Designing an antibody against a DUF3006 protein from Oscillospiraceae

The target was a DUF3006 domain-containing protein from Oscillospiraceae, and the sequence used may represent just one domain of it.

Target sequence: MRKLVIDRFDGKYAICEGEGKDGEIRKFAIPMQEVPKDASEGVCIVINDEGEIAVDHEETEKRKAQILSKEKKLIK

The binder was an antibody Fv, a paired set of heavy-chain and light-chain variable domains.

Starting design: VH: EVQLVESGGGLVQPGGSLRLSCEASEIILSKYWMNWVRQAPGKGLEWVSIITGDDDTTYADSVKGRFTISRDNSKNTMYLQMNSLRAEDTAVYYCARLTPFLGLGFWGQGTLVTVSS VL: QSVLTQPPSVSAAPGQKVTISCSGSSSLTEDSLVSWYQQLPGTAPKLLIYDDDRRPSGIPDRFSGSKSGTSATLGITGLQTGDEADYYCGTFDISSDRWVFGGGTKLTVL

This is the structural model for those sequences.
């Protein structure tokens, strides 16, 4: 199972970020046709060993909350 | 159980035409990027063609202009139209599904095309 | 142009380890994903390794993959006579939507 975050859509690919072999950030090009239709930029997805893609709603909301918290600190 | 079944192979003379079919079960073909890969007797694997999103297609240089990949979503079937066949097109032809990590995760059992006079 | 080079053959005794290399300075980059395929005699190829080093369900852990720079390696430990097969590496070039296979390696288990 691999966890990714959608960075952007570029042509027929969703360009995602995930953890590489040594913990570095690595880019992945995922066929956009297989990405769930309710997934957009910034959404977290998981891909299982059979290649099935699902939105990770819990991680998506957690990430959104962390970003909003950082933005509030910067304004203050 | 996901299955891909190729058909339409046979004996054909040089310059002839043949249409291969790949019928899928347990998956909806139109959701996936699909490939044709061939293997001449005693030789290695050679990629032939891909059909991607919005029916965009790409071909190996050795078949471009002679082969056409297509699909009929109502029949859950992919096709390879082969025209102007040559002896070097003799091979087992496989259909294969591209997975999200850009590997060929599912393969059919192949259909043999023999081009001989 | 895009070429993945594999040794034509490798051999080892049952129980031993073998590695199969796949190199292609023009075909593999740091962002490329390498997959490996096993083709047993008289059968269709089967996905053995994807995403450089991941195993699909049903592939035993004695099969392993790695990638460094422009080179990839398939490792097989505890060799069995049933491992006699042709092995292919492959990568998909997202810039051109083209697949590239290595020339294949015949593994003989002596």
């Amino acid at each position: 199972m691999r966890k990714l975050v959608i960075d952007r859509f570029d042509g027929k690919y969703a360009i995602c970020e995930g953890e590489g072999k040594d913990g570095e950030i690595r880019k992945f090009a995922i066929p956009m046709q297989e990405v769930p239709k309710d997934a957009s930029e910034g959404v977290c997805i998981v891909i299982n060993d059979e290649g099935e893609i699902a939105v990770d709603h819990e991680e998506t909301e957690k990430r959104k909350a962390q970003i909003l918290s950082k933005e509030k600190k910067l304004i203050k | 159980e996901v299955q891909l079944v190729e058909s339409g192979g046979g004996l054909v003379q040089p310059g002839g035409s043949l249409r291969l079919s790949c019928e899928a079960s347990e998956i909806i073909l139109s959701k996936y990027w699909m490939n044709w890969v061939r293997q001449a007797p005693g030789k290695g694997l050679e990629w032939v063609s891909i059909i991607t999103g919005d029916d965009d297609t790409t071909y190996a240089d050795s078949v471009k202009g002679r082969f056409t990949i297509s699909r009929d979503n109502s029949k859950n079937t992919m096709y390879l139209q082969m025209n102007s066949l040559r002896a070097e097109d003799t091979a087992v032809y496989y259909c294969a599904r591209l997975t999200p990590f850009l590997g060929l995760g599912f393969w059919g059992q192949g259909t043999l095309v023999t081009v001989s006079s | 142009q895009s070429v993945l080079t594999q040794p034509p053959s490798v051999s080892a005794a049952p129980g031993q380890k073998v590695t199969i290399s796949c190199s292609g300075s023009s075909s593999l980059t740091e962002d490329s994903l390498v997959s490996w395929y096993q083709q047993l005699p008289g059968t269709a190829p089967k996905l053995l390794i994807y995403d450089d080093d991941r195993r699909p369900s049903g592939i035993p852990d004695r099969f392993s993959g790695s990638k460094s720079g422009t080179s990839a390696t398939l490792g097989i430990t505890g060799l069995q006579t049933g491992d006699e097969a042709d092995y292919y590496c492959g990568t998909f070039d997202i810039s051109s939507d083209r697949w590239v296979f290595g020339g294949g390696t015949k593994l003989t288990v002596l």

Residues are numbered sequentially along each chain, not by a standard antibody scheme. The site lay mostly on the target's strands, which supplied hydrophobic and aromatic residues (L4, Y13, F28, A29, I30, P31, I47) and basic ones (R2, R26, K27). Helical Q33 and E34 and loop residues such as K12, K21, D49 and E50 added further polar groups.

All structures and outcomes here were computed by a model, and none was verified experimentally. Each trial mutated the best design so far, called the incumbent, and was compared with it.

Trial 1. Heavy-chain P100->A in CDR-H3, together with light-chain L33->V in CDR-L1, left predicted affinity about unchanged. The proline had packed against target E34, I47, G51 and I53, whereas the smaller alanine kept only I53. The light-chain leucine had grazed target R26 and F28, and valine reached only R26. Heavy-chain R97 also lost its salt bridge to target E34. The contacts thinned without a net penalty, but a paired change could not reveal what each mutation contributed. The starting design remained the incumbent.

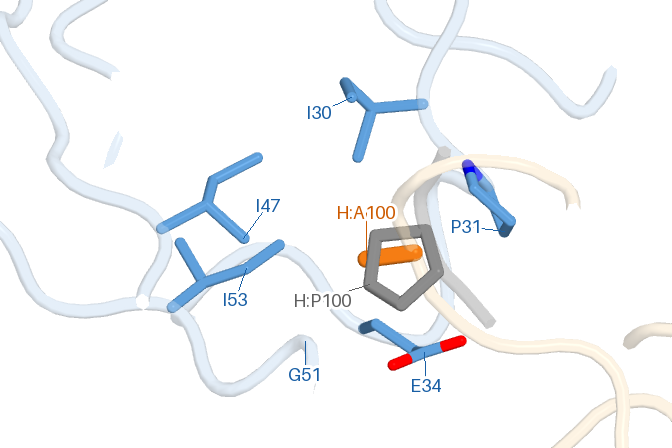
Heavy-chain P100->A with target I30, P31, E34, I47, G51 and I53, showing the old side chain in gray, the new one in orange and target residues in blue. Each close-up shows one of several predicted models, with close polar atoms joined by dashes; the text goes by what most predictions agree on, which may be fewer bonds.

Trial 2. Light-chain F92->V and D97->P, both in CDR-L3, were predicted to destabilize the complex severely. The phenylalanine had only brushed target Y13, but the aspartate had formed a salt bridge with target K12 and a hydrogen bond with Y13. The variant could not be placed reliably on the target. Proline offers neither charge nor a polar side chain and restricts the backbone, making it a plausible cause, although the valine may have contributed. Both were discarded.

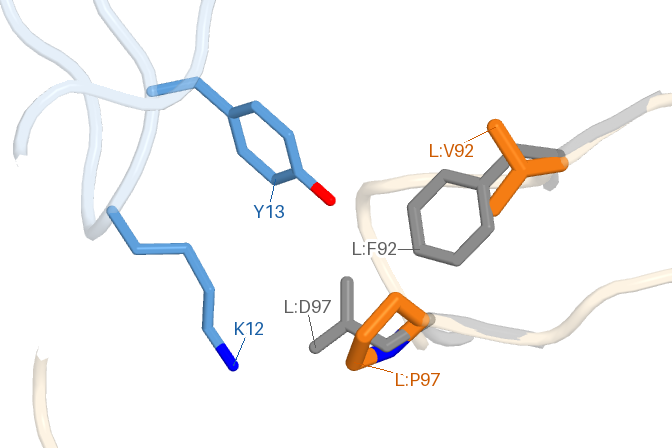
Light-chain F92->V and D97->P, overlaid on the earlier design's pose, with target K12 and Y13.

Trial 3. With heavy-chain L98->Y in CDR-H3, predicted affinity decreased sharply. The leucine had made only marginal contact with target E34, and the model found no dependable binding arrangement for the tyrosine variant. So little direct contact was at stake that its loss hardly explained the result. Perhaps the larger ring was difficult to accommodate in the loop as it then stood. The mutation was not retained.

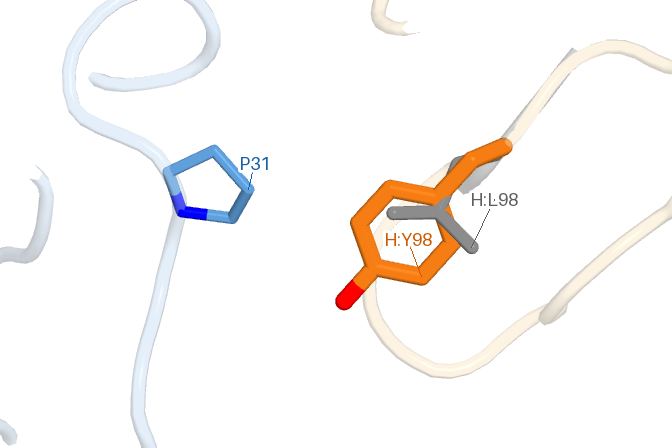
Heavy-chain L98->Y with target P31.

Trial 4. Heavy-chain Y32->S in CDR-H1 was predicted to diminish binding greatly. The tyrosine had lain against target E34, while the serine variant had no well-defined position on the target. Serine keeps a hydroxyl but lacks the broad ring that can cover a glutamate's methylene groups. The ring may also have supported the neighboring binder loops, and the trial could not separate these roles. The tyrosine stayed.

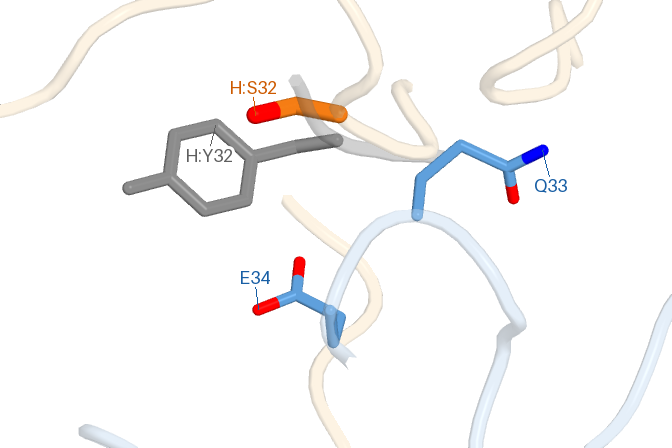
Heavy-chain Y32->S with target Q33 and E34.

Trial 5. Light-chain E30->R in CDR-L1 made little difference to predicted affinity. The glutamate had only skimmed target R26, and the arginine made no persistent contact with the target. Reversing a charge near an arginine might seem costly, but this position was probably too peripheral for its charge to matter much. The incumbent was unchanged.

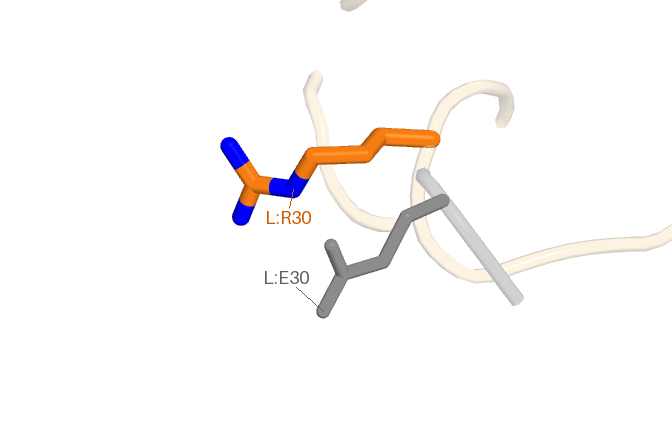
Light-chain E30->R, with no target residue near enough to be drawn.

Trial 6. Heavy-chain P100->A, this time alone, was predicted to stabilize the complex. Alanine kept the proline's packing on target I47 and I53 while giving up E34 and G51. Light-chain Y50 gained packing on target D49, and salt bridges were lost between heavy-chain R97 and target E34 and between light-chain D53 and target K21. These exchanges did not obviously add up to a gain. Removing the proline ring frees the backbone and restores an amide hydrogen, which may have let CDR-H3 settle more comfortably. The comparison with trial 1 suggested that light-chain L33->V had masked the benefit. This variant became the incumbent.

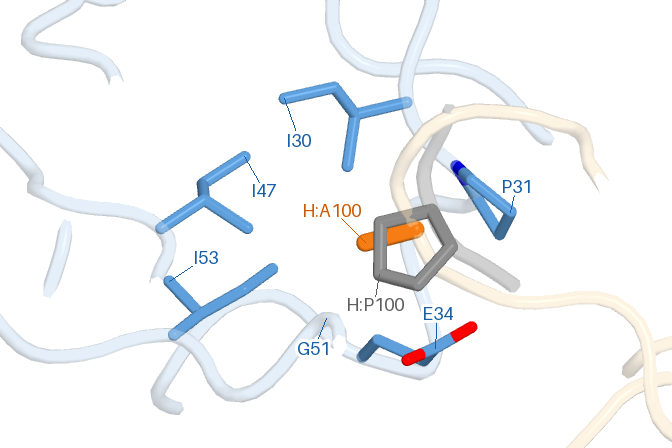
Heavy-chain P100->A with target I30, P31, E34, I47, G51 and I53.

Trial 7. Combining heavy-chain G53->N in CDR-H2 with heavy-chain A100->Y in CDR-H3 produced a large decrease in predicted affinity. The glycine had been in slight contact with target Q33, and the alanine had nestled against target I47 and I53. No trustworthy pose emerged for the variant. A tyrosine could well have crowded the space that suited alanine, but the asparagine's effect was not tested separately. Neither was kept.

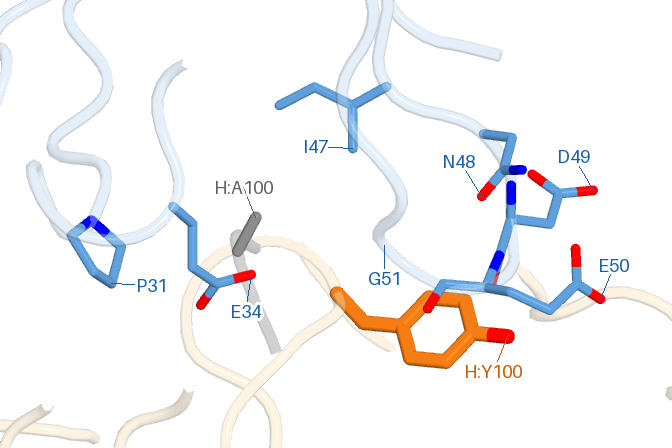
Heavy-chain A100->Y, overlaid on the earlier design's pose, with target P31, E34, I47, N48, D49, E50 and G51.

Trial 8. Heavy-chain T52->M in CDR-H2 and heavy-chain L98->Y in CDR-H3 were together predicted to boost binding. Methionine gave up the threonine's hydrogen bond to target K12 and made only light contact there. Tyrosine packed on target P31, which the leucine had merely grazed, and aromatic rings commonly pair well with proline.

The surrounding contacts shifted too. Heavy-chain T99 took up packing on target E34 as heavy-chain Y32 lost it. Heavy-chain A100 moved from target I47 and I53 to I30, and its backbone formed a hydrogen bond with E34. The same tyrosine had fared badly in trial 3, so its effect apparently depended on context, whether the alanine, the methionine or both. Neither new mutation could be credited alone, and both entered the incumbent.

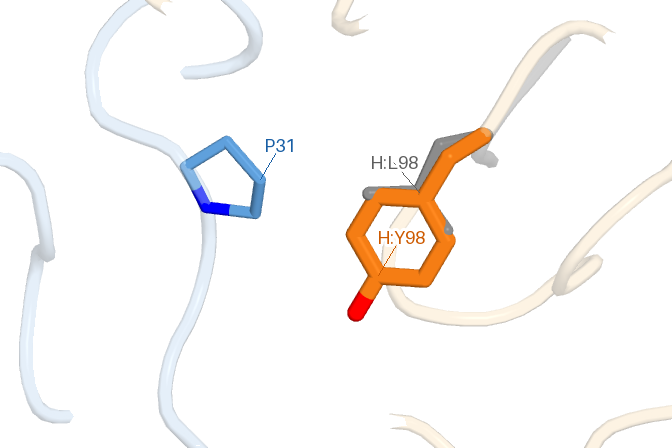
Heavy-chain L98->Y with target P31.

Trial 9. Predicted affinity held about steady after light-chain D53->E in CDR-L2. In the current incumbent the aspartate again formed a salt bridge with target K21, whereas the longer glutamate scarcely met that lysine. Preserving a charge therefore did not preserve its pairing. The bridge seemed to contribute little, as is common for ion pairs exposed to water. The aspartate was retained.

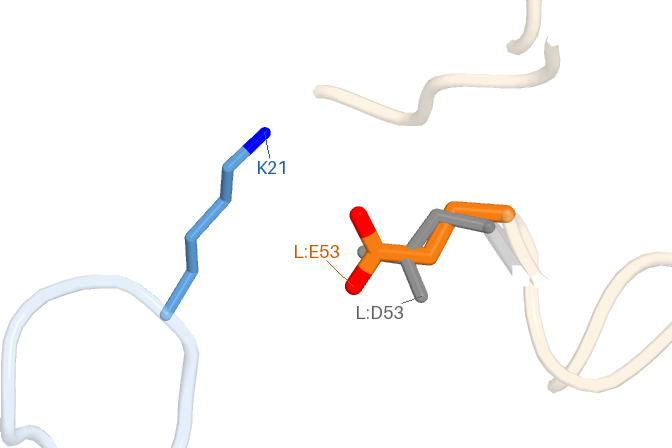
Light-chain D53->E with target K21.

Trial 10. Light-chain D51->P in CDR-L2 was predicted to destabilize the complex. The aspartate's salt bridge with target R2 disappeared, and proline only brushed target R26. Light-chain D31 lost its packing and hydrogen bond with target K27, and light-chain Y50 lost its hydrogen bond to the backbone of target D49. New contacts, including light-chain Y50 against target R2, did not compensate. Proline may have distorted the loop and its neighbors while offering little in place of the bridge. It was rejected.

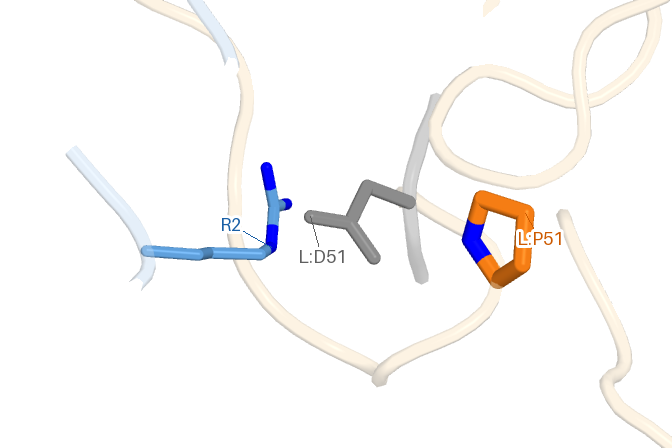
Light-chain D51->P with target R2.

Trial 11. Heavy-chain W33->V in CDR-H1, paired with heavy-chain F101->W in CDR-H3, was predicted to diminish binding substantially. The original tryptophan had covered target K12, Y13 and P31 and formed a hydrogen bond with Q33. Valine packed only on P31 and Q33, and its side chain could not hydrogen-bond. The phenylalanine had lain among target R2, L4, F28, I30 and I47, while its bulkier replacement kept R2 and I47 and reached N48. Heavy-chain M52 gained packing on target Y13 and P31, but that was not enough. Either aromatic substitution, or both, could have caused the decline, and the incumbent stood.

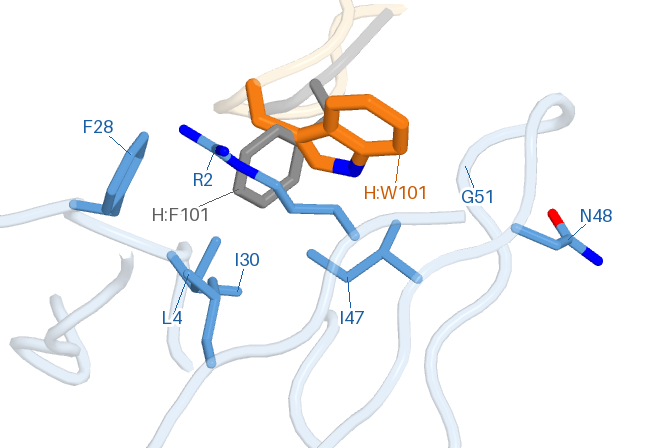
Heavy-chain F101->W with target R2, L4, F28, I30, I47, N48 and G51.

Trial 12. Heavy-chain M52->Y in CDR-H2 and heavy-chain L102->E in CDR-H3 were predicted to destabilize the complex greatly. The methionine had been at the fringe of target K12, and the leucine had packed on target E50 and G51. The variant's placement was too uncertain to assign contacts. A glutamate beside acidic target D49 and E50 would be expected to meet repulsion, though the tyrosine's bulk might also have interfered. Both mutations were dropped.

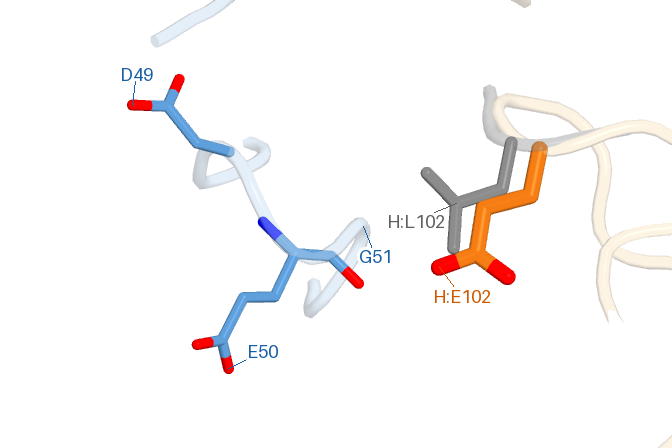
Heavy-chain L102->E with target D49, E50 and G51.

Trial 13. Heavy-chain K31->N in CDR-H1 had no appreciable effect on predicted binding. Lysine had made glancing contact with target Q33, and asparagine did the same with Q33 and E34. Neither engaged the helix closely, which probably explained why the positive charge was dispensable. The incumbent kept its lysine.

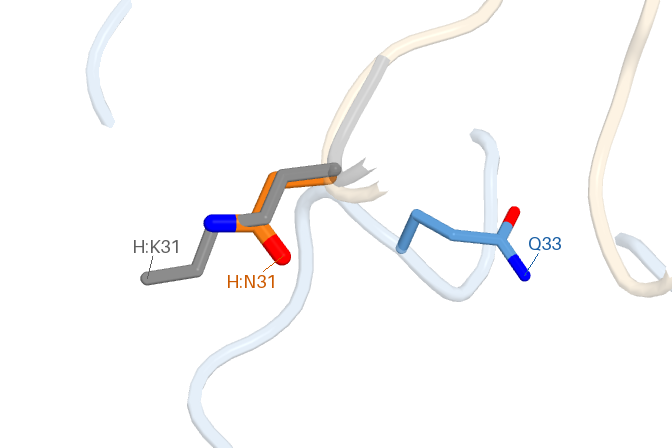
Heavy-chain K31->N with target Q33.

Trial 14. Light-chain D51->W in CDR-L2 left the predicted stability of the complex roughly as it was. The salt bridge with target R2 was lost, but tryptophan reached hydrophobic target L4 and I47. Elsewhere, heavy-chain F101 traded target R2 for I53, heavy-chain Y32 gained a hydrogen bond to target E52, and the light-chain D53 bridge to target K21 disappeared. Read beside trial 10, this suggested that the R2 bridge was replaceable when the new side chain supplied useful packing. With no net gain, the mutation was not carried forward.

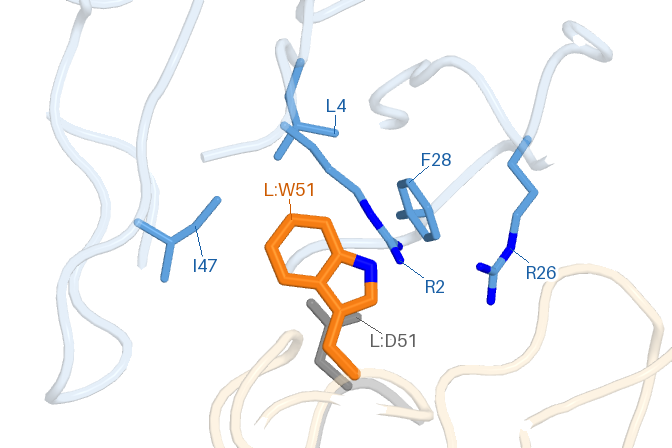
Light-chain D51->W with target R2, L4, R26, F28 and I47.

Trial 15. After heavy-chain G53->L in CDR-H2, predicted affinity was essentially the same. Where glycine had just grazed target Q33, leucine packed on K12 and Q33 and made a backbone hydrogen bond to Q33. Heavy-chain M52 also packed on target K12. The added contacts brought no benefit, possibly because covering flexible polar side chains costs about as much as it returns. The room available here made A100->Y the stronger suspect in trial 7, without proving it responsible. The glycine remained.

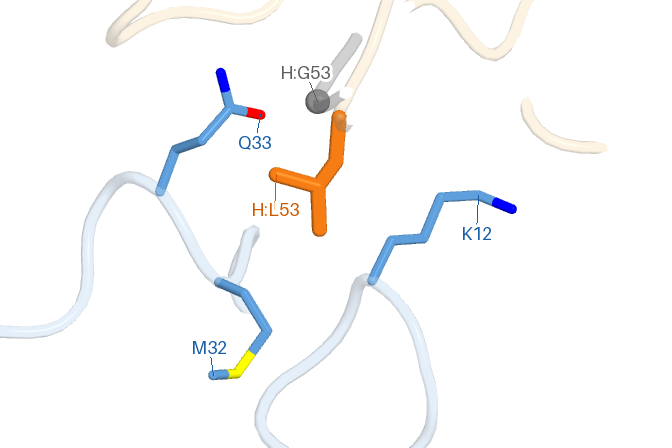
Heavy-chain G53->L with target K12, M32 and Q33.

Trial 16. Heavy-chain D54->F in CDR-H2 plus heavy-chain T99->V in CDR-H3 was predicted to diminish binding by a wide margin. The aspartate had no lasting target contact, whereas phenylalanine packed on target G11 and K12. Valine, shaped like threonine but lacking its hydroxyl, left target E34 for G51. Farther away, light-chain D31 lost its hold on target K27, and the backbone hydrogen bond to target R26 passed from light-chain S32 to light-chain E30. These distant changes suggested that the binder had shifted as a whole, although which mutation moved it was unresolved. Neither was adopted.

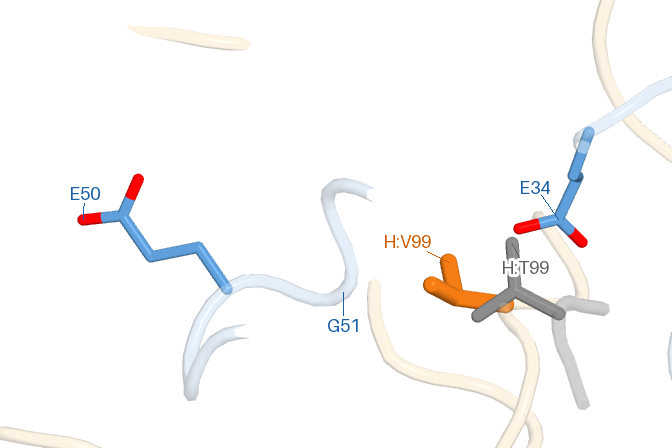
Heavy-chain T99->V with target E34, E50 and G51.

Trial 17. Heavy-chain F101->V in CDR-H3 was predicted neither to boost nor to diminish binding noticeably. Valine kept the packing on target R2 and I47 but gave up L4, F28 and I30. Heavy-chain L102 gained packing on target D49, and heavy-chain R97 gained a hydrogen bond to the backbone of target E50, which may have offset the loss. Despite its extensive contacts, the phenylalanine was replaceable by a smaller hydrophobic residue. The incumbent was left as it was.

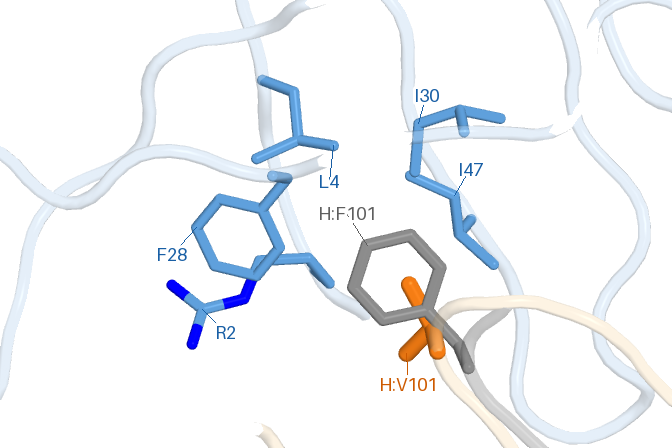
Heavy-chain F101->V with target R2, L4, F28, I30 and I47.

The best design overall was the one from trial 8, carrying heavy-chain T52->M, L98->Y and P100->A with an unchanged light chain. Its predicted affinity was far higher than that of the starting design, and its interface was modelled with confidence.

Final design: VH: EVQLVESGGGLVQPGGSLRLSCEASEIILSKYWMNWVRQAPGKGLEWVSIIMGDDDTTYADSVKGRFTISRDNSKNTMYLQMNSLRAEDTAVYYCARYTAFLGLGFWGQGTLVTVSS VL: QSVLTQPPSVSAAPGQKVTISCSGSSSLTEDSLVSWYQQLPGTAPKLLIYDDDRRPSGIPDRFSGSKSGTSATLGITGLQTGDEADYYCGTFDISSDRWVFGGGTKLTVL

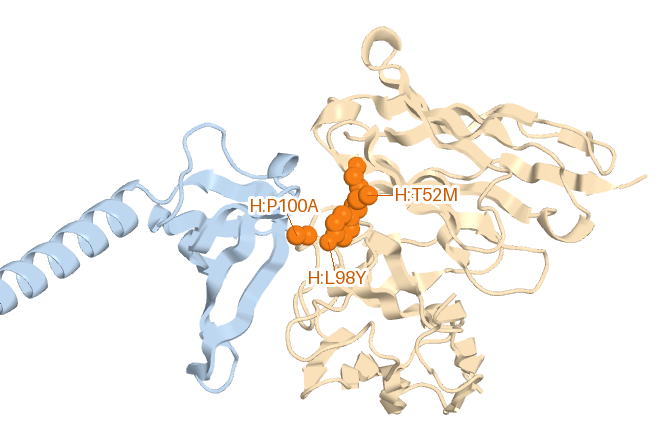
The whole final complex, with the target in pale blue, the binder in pale orange and the side chains that differ from the start as orange spheres.

For this target, the predictions favored a CDR-H3 fitted closely to the surface around target I30, P31 and E34. That meant a small residue at heavy-chain 100, with its backbone free to hydrogen-bond to E34, and heavy-chain T99 packing alongside. Tyrosine at heavy-chain 98 covered target P31, but was favored only in the company of heavy-chain A100 and M52. Heavy-chain 101 faced the hydrophobic patch around target I47 and accepted either phenylalanine or valine. The favored designs also kept aromatic residues at heavy-chain 32 and 33, the latter spanning target K12, Y13, P31 and Q33.

Around this center, acidic residues met the target's basic ones: heavy-chain D56 and light-chain D97 paired with K12, light-chain D52 with R26, and light-chain D51 with R2, where tryptophan packing served about equally well. Light-chain L33 lay against target F28, and light-chain F92 and I94 against Y13. The changes tried at light-chain 30 and 53 and heavy-chain 31, and leucine at heavy-chain 53, mattered little.

The predictions argued most directly against serine at heavy-chain 32 and proline at light-chain 51. Paired mutations gave less certain warnings against bulk at heavy-chain 100, a small residue at heavy-chain 33, an acid at heavy-chain 102, proline at light-chain 97, and the combination of heavy-chain D54->F and T99->V. Throughout, predicted binding seemed to depend more on how the loops fitted together against the target than on simply adding contacts.